Side-chain replacements in a nanobody against a Rha family transcriptional regulator

The target is a Rha family transcriptional regulator, or possibly one domain of it: MKALNKAIKAAGSARALALKLGVSPMTVSYWQSRSSGVVPAERVISIFQITGVTPHELRPDLYPSPSDGVADVKQL

The starting nanobody, numbered sequentially along its chain, is: QVQLVESGGGLVQPGGRLRLSCAASGFTESIVIMQWYRQSPGTERELVAAILIDDGDTDYGDSVKGRFTISRDNAKTTVYLEMNSLKPEDTATYYCSAETPLSQYWGRGTQVTVSS

Predicted complex (target, then binder):
Amino acid sequence: MKALNKAIKAAGSARALALKLGVSPMTVSYWQSRSSGVVPAERVISIFQITGVTPHELRPDLYPSPSDGVADVKQL
Amino acid sequence: QVQLVESGGGLVQPGGRLRLSCAASGFTESIVIMQWYRQSPGTERELVAAILIDDGDTDYGDSVKGRFTISRDNAKTTVYLEMNSLKPEDTATYYCSAETPLSQYWGRGTQVTVSS
Repeated sequence: MKALNKAIKAAGSARALALKLGVSPMTVSYWQSRSSGVVPAERVISIFQITGVTPHELRPDLYPSPSDGVADVKQL
Repeated sequence: QVQLVESGGGLVQPGGRLRLSCAASGFTESIVIMQWYRQSPGTERELVAAILIDDGDTDYGDSVKGRFTISRDNAKTTVYLEMNSLKPEDTATYYCSAETPLSQYWGRGTQVTVSS
């Protein structure tokens, strides 16, 4: 729940997050209300890229360490 | 084994209509939302339509509102996209997607071509 709310705040609103992700606002509403703030694994990196909320925060079951899924640093 | 299988694509003239189907099987979690996306070469994948499987609530991309209708069968394992008043701009590969609480799944896509 906290991670999703943080992502929504970073995007400006649930609707803004949905728009940036290319999903229906119904999808984000479902994550809030019926998924207890859990997002599908496949959405984690996109949400991170849009909002800065880390993969560890979004799905700690898949990214157990705070640096998992975070590109550190240098390109190439 | 989870599968999403699209069918119903094809070649159609402008102003024509098509009906796409997406059959879901092998899911161990409840499907929450099913969606149609489309992508043309050189473009980003675009949301076309979405339906909440239990409630039946729907949403549509602005470019298809009033022309396309998403629906589901009584068993809630198949969704349809009724496409009316088709335009050349609707030409794309159409992908079915399903979300469960933990995961998202994609079909292989079906080609829709709208051309004279």

All structures here, and all gains, losses and ties in binding, are computed estimates rather than measurements.

The Ile33Leu/Leu102Phe mutant is predicted to bind more weakly than the starting design, which serves as the first template. There, Ile33 in CDR1 rests against the target's Thr27, while the backbone of Leu102 in CDR3 hydrogen-bonds to the target's Ala41 and Arg59. The mutant cannot be placed reliably on the target, so neither replacement can be singled out.

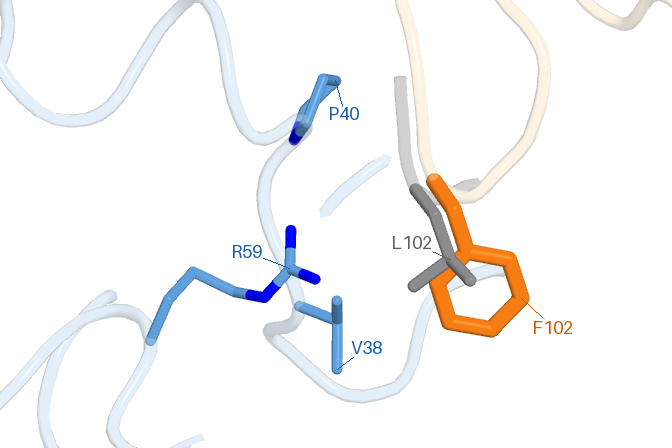
Leu102Phe near the target's Val38, Pro40 and Arg59, with the old side chain gray, the new one orange and target residues blue. These views use one predicted model apiece and draw its polar contacts as dashes; the text counts only contacts that most of the models share.

One would expect Val32Gly/Asp57Asn to bind more tightly than the template. Glycine gives up most of the contact that Val32 makes with the target's Tyr30, and position 57 in CDR2 only grazes the target's Met26 with or without its charge. The contacts do not explain the gain. Both replacements enter the template.

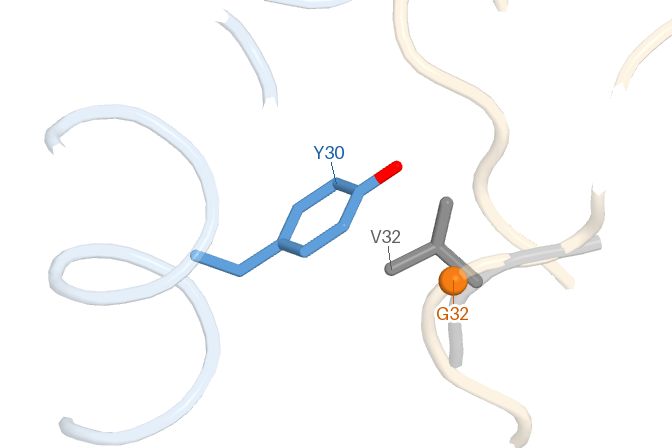
Val32Gly beside the target's Tyr30.

For Asn57Trp/Asp59Trp, the computed binding is far looser. The template's Asp59 hydrogen-bonds to the target's Ser24 and lies against Met26. Two bulky indoles close together in CDR2 may be hard to accommodate, although no dependable model of the complex emerges to show this.

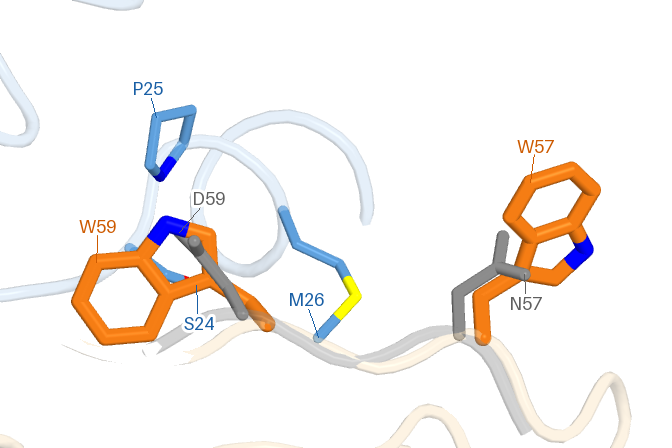
Asp59Trp and Asn57Trp near the target's Ser24, Pro25 and Met26.

Once Asp55Glu/Thr58Trp/Asp59Gln/Pro101Trp is made, the predicted interaction is severely undermined. The replacements alter two polar partnerships, Asp55 with the target's Arg34 and Asp59 with its Ser24, and put large rings at two positions that scarcely meet the target. The binding geometry becomes uncertain, leaving the cause unresolved.

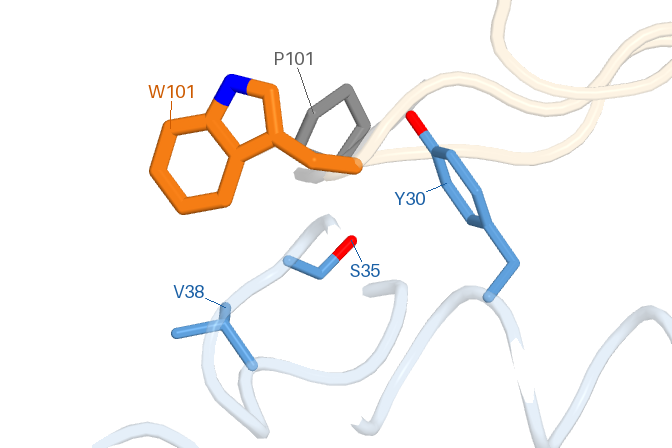
Pro101Trp near the target's Tyr30, Ser35 and Val38.

Asp59Phe/Ser103His is predicted to show stronger binding than the template. Phe59 forfeits the hydrogen bond to the target's Ser24 but spreads across Ser24, Pro25 and Met26, a patch with nonpolar surface for a ring to cover. In CDR3, His103 reaches the target's Glu42 and hydrogen-bonds to it, where serine hardly made contact. The binder's Leu52 also gains contact with the target's Tyr30. Either replacement could account for the gain, and both are kept.

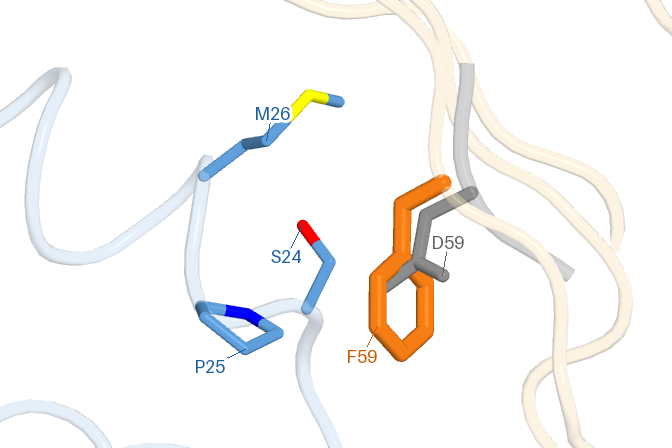
Asp59Phe beside the target's Ser24, Pro25 and Met26.

One would expect Ile33Thr/Leu52Ile/Phe59Tyr/Gln104His to bind much more weakly. His104 adds a hydrogen bond to the target's Arg43, and Tyr59 covers the same residues as phenylalanine. However, the smaller Thr33 loses the target's Thr27, and Ile52, branched nearer its backbone, loses Tyr30. Poorer packing against this target helix plausibly outweighs the new bond.

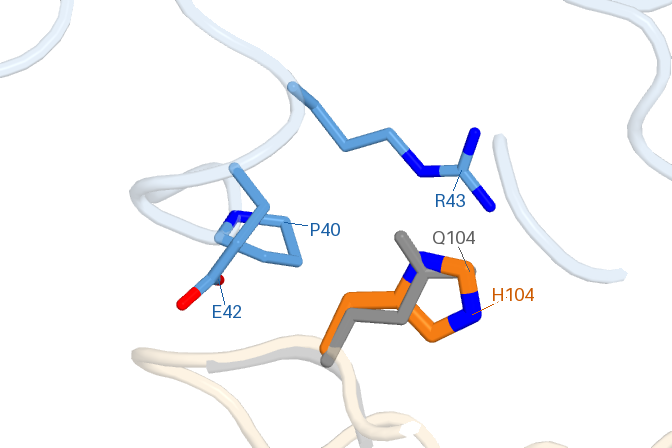
Gln104His beside the target's Pro40, Glu42 and Arg43.

Ala50Leu/Leu102Tyr is modelled as a looser binder than the template. Leu50 reaches the target's Met26, and Tyr102 lies against the target's Val38 and Arg59 while keeping its backbone hydrogen bonds. Yet the binder's framework residue Leu47 loses the target's Val23. Leucine at 50 may disturb the fit nearby, but the two replacements are not separated.

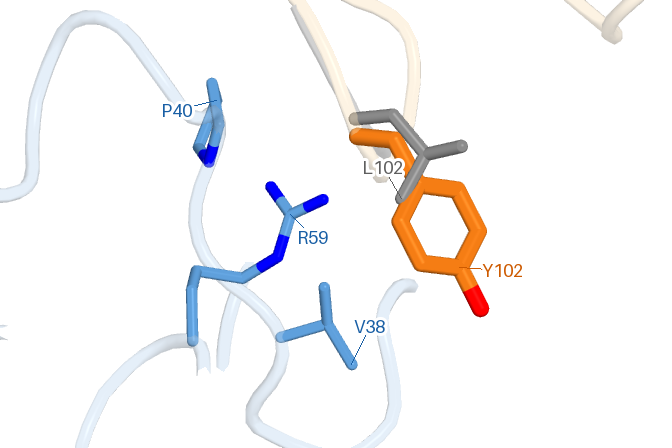
Leu102Tyr beside the target's Val38, Pro40 and Arg59.

With Glu99Leu, the modelled interaction is weakened. Glu99 in CDR3 forms a salt bridge with the target's Arg43 and a hydrogen bond with its Trp31. Leucine can make neither, and settles against the target's Tyr30 and Pro40 instead. In the binder, Ile33 picks up the target's Met26, but Leu52 and Phe59 lose it, and Leu52 also leaves Tyr30. This single replacement suggests that the carboxylate helps to hold the wider interface in register.

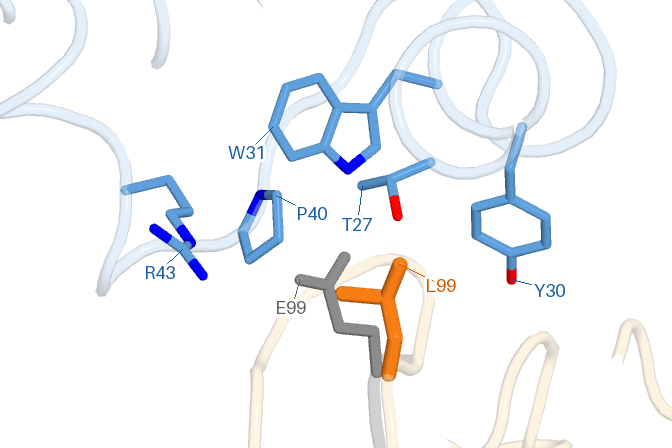
Glu99Leu among the target's Thr27, Tyr30, Trp31, Pro40 and Arg43.

Phe59Tyr/Pro101Trp is predicted to bind less well than the template. The added hydroxyl at 59 finds no new partner. Trp101 leans on the target's Ser35 and Val38 and makes a backbone hydrogen bond to Tyr30, but the binder's Leu52 loses its contact with that tyrosine. The extra bulk may be accommodated at the expense of packing elsewhere.

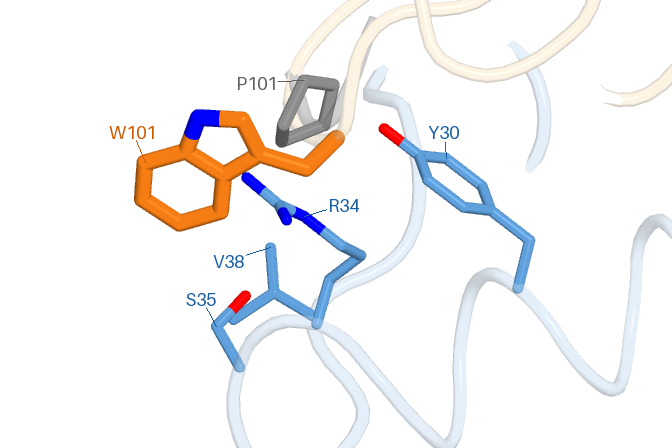
Pro101Trp among the target's Tyr30, Arg34, Ser35 and Val38.

One would expect Phe59Leu/Pro101Ile to bind far more weakly. It removes the aromatic ring from the target's Ser24, Pro25 and Met26, and replaces the proline in CDR3 with a branched hydrophobic residue. No trustworthy arrangement of the two proteins results, so the loss cannot be traced to particular contacts.

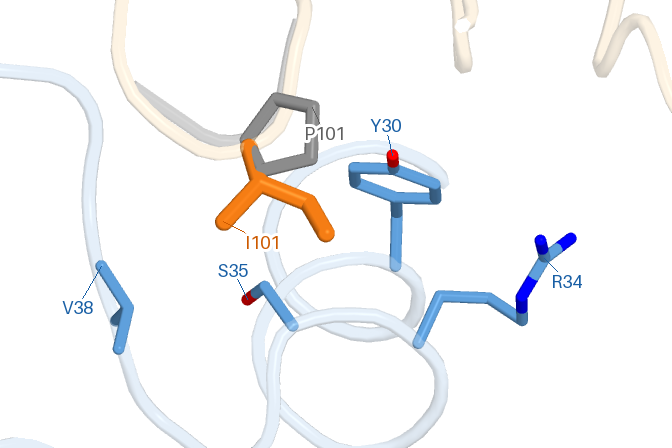
Pro101Ile near the target's Tyr30, Arg34, Ser35 and Val38.

The computed binding of Pro101Tyr/Gln104Arg is much looser than that of the template. Gln104 lies against the target's Glu42, so arginine might seem a natural partner, but the target's Arg43 is adjacent and could repel it. This remains conjecture, since the mutant has no well-defined binding mode and also carries a large ring at 101.

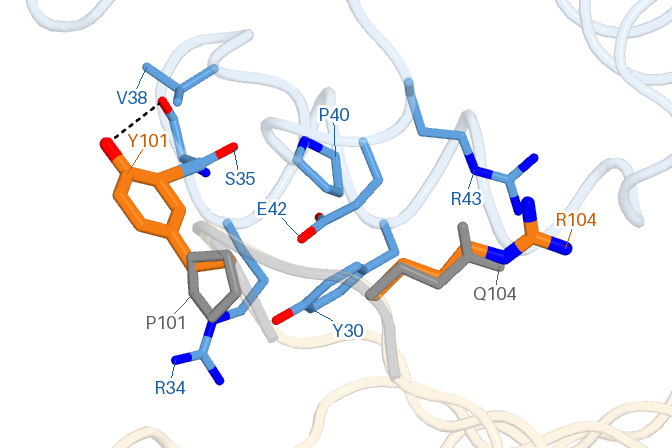
Pro101Tyr and Gln104Arg near the target's Tyr30, Arg34, Ser35, Val38, Pro40, Glu42 and Arg43.

Once Ile33Tyr/Phe59Met/Pro101Ala/Leu102Tyr is made, the computed interaction is greatly weakened. All three CDRs change together, including Ile33, which in the template contacts the target's Thr27 and Tyr30. A tyrosine might crowd that helix, but the modelled complex is too uncertain to tell.

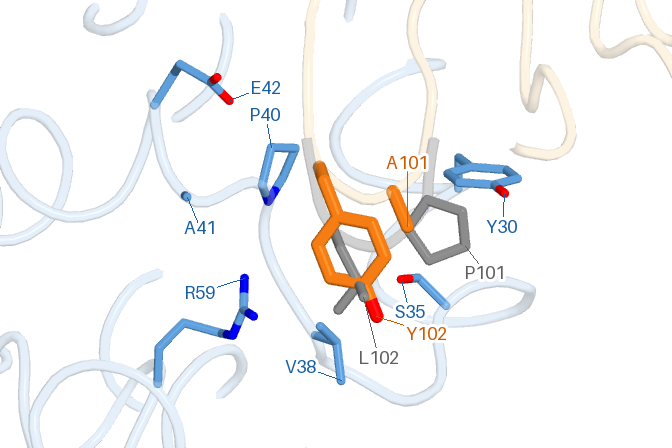
Leu102Tyr and Pro101Ala near the target's Tyr30, Ser35, Val38, Pro40, Ala41, Glu42 and Arg59.

Ile33His/Thr58Met is expected to show weaker binding. His33 keeps both contacts of the isoleucine and adds a hydrogen bond to the target's Thr27, while position 58 stays at the fringe of the target's Met26. The contacts alone do not account for the loss, though burying a polar ring may cost more in desolvation than one hydrogen bond repays.

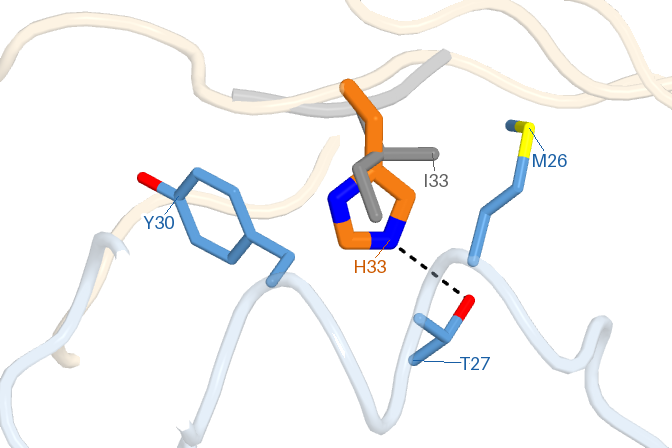
Ile33His beside the target's Met26, Thr27 and Tyr30.

One would expect Gln104Leu to bind more tightly than the template. The hydrogen bond to the target's Glu42 survives because it uses the binder's backbone, and leucine extends the packing from Glu42 to Arg43. Charged residues have nonpolar stems, and leucine probably covers these without having to bury an amide. Leu104 joins the template.

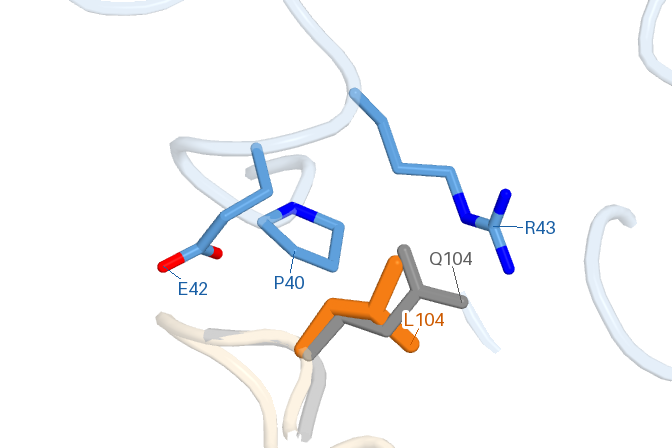
Gln104Leu beside the target's Pro40, Glu42 and Arg43.

Pro101Glu is modelled as on a par with the template. Where proline only brushes the target, glutamate forms a salt bridge with Arg34, a hydrogen bond with Ser36 and a backbone hydrogen bond with Tyr30. The binder's Asn57 meanwhile loses contact with the target's Met26. The new bonds may just offset the costs of desolvating a charge and freeing the loop. The template keeps its proline.

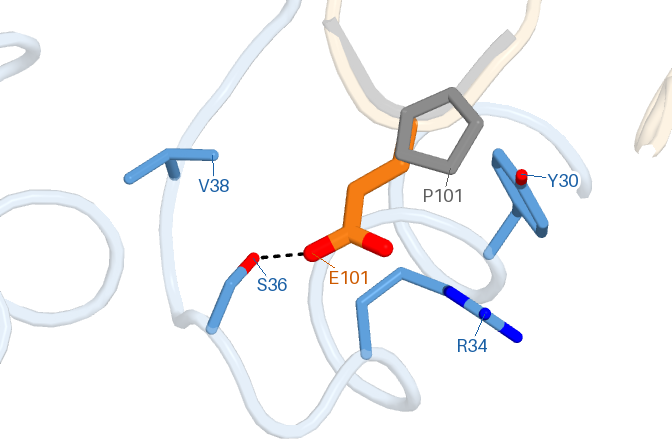
Pro101Glu among the target's Tyr30, Arg34, Ser36 and Val38.

With Ala50Met/Phe59Asp/Pro101Glu/Leu102Tyr, the predicted interaction is strengthened. The flexible Met50 reaches the target's Ser24 and Met26, and Asp59 restores the hydrogen bond to Ser24 while giving up Pro25. Glu101 again engages the target's Arg34 and Ser36, and Tyr102 covers its Val38 and Arg59. Some packing is lost at the binder's Asn57 and His103. Glu101 was neutral alone and Tyr102 appeared in mutants predicted to be weaker, so the benefit may depend on the combination. All four are carried forward.

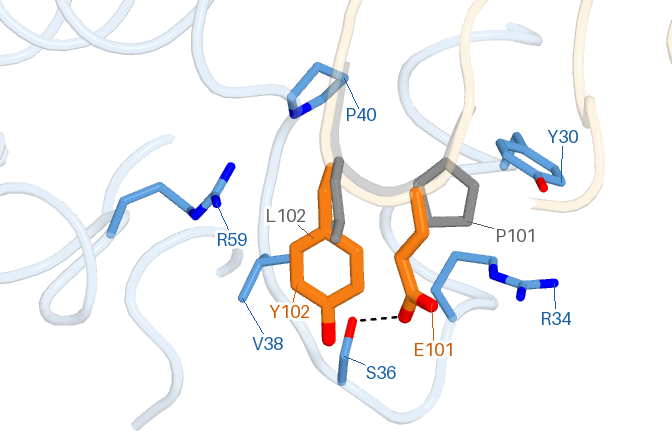
Leu102Tyr and Pro101Glu among the target's Tyr30, Arg34, Ser36, Val38, Pro40 and Arg59.

Ile33Ala/Tyr102Leu is expected to bind far more weakly than the template. Alanine is too short to hold the target's Thr27 and Tyr30, and Leu102 keeps the backbone hydrogen bonds but loses the ring's packing against the target's Val38 and Arg59. The binder's Met50 shifts from the target's Ser24 to Thr27, and His103 regains packing with Glu42, apparently too little to make up for the two losses.

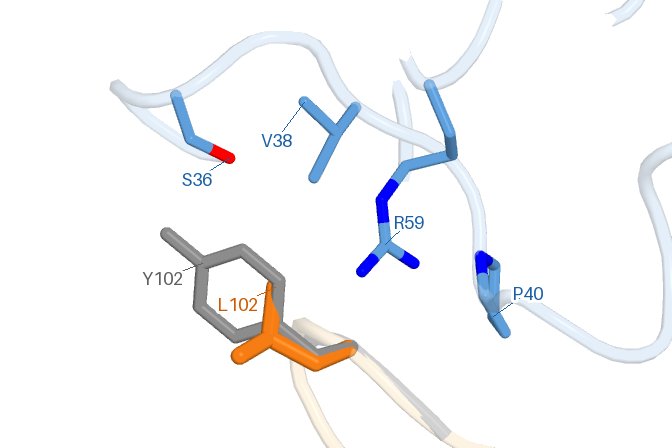
Tyr102Leu beside the target's Ser36, Val38, Pro40 and Arg59.

The best design overall therefore carries Val32Gly/Ala50Met/Asp57Asn/Pro101Glu/Leu102Tyr/Ser103His/Gln104Leu, with position 59 returned to aspartate. It is predicted to bind far better than the starting nanobody, through a confidently modelled interface.

Its sequence is: QVQLVESGGGLVQPGGRLRLSCAASGFTESIGIMQWYRQSPGTERELVAMILIDDGNTDYGDSVKGRFTISRDNAKTTVYLEMNSLKPEDTATYYCSAETEYHLYWGRGTQVTVSS

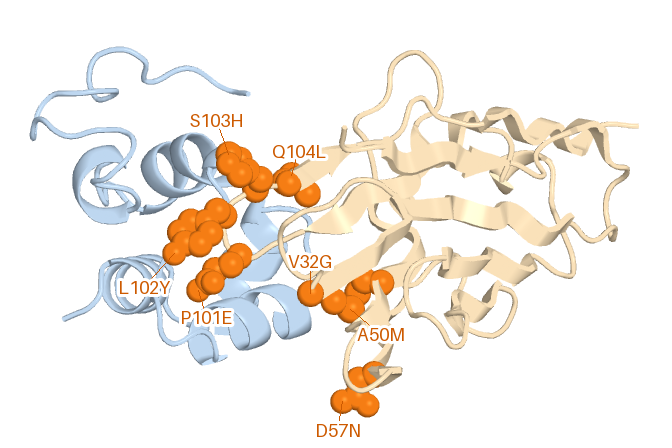
The whole final complex, with the target pale blue, the binder pale orange and the side chains that differ from the start as orange spheres.

Against the target's surface from Gly22 to Tyr30, the predictions favor medium-sized nonpolar side chains: Ile33, Leu47, Met50 and Leu52, with framework Tyr37 hydrogen-bonding to the backbone of Gly22. Every mutant that replaces Ile33 fares worse, although none changes it alone. Binder position 59 can offer either an aspartate to the target's Ser24 or a phenylalanine to cover Pro25 as well.

In CDR3, the predictions favor Glu99 facing the target's Trp31 and Arg43, and Leu104 against Glu42 and Arg43, both supported by single replacements. The best combination adds Glu101 for the target's Arg34 and Ser36, Tyr102 for its Val38 and Arg59, and His103 for its Glu42, while preserving the backbone hydrogen bonds at 102 and 104. The predictions argue against removing the carboxylate at 99 and, less directly, against bulky hydrophobic residues at 101 or added contacts that come at the cost of packing on the target's Met26, Thr27 and Tyr30.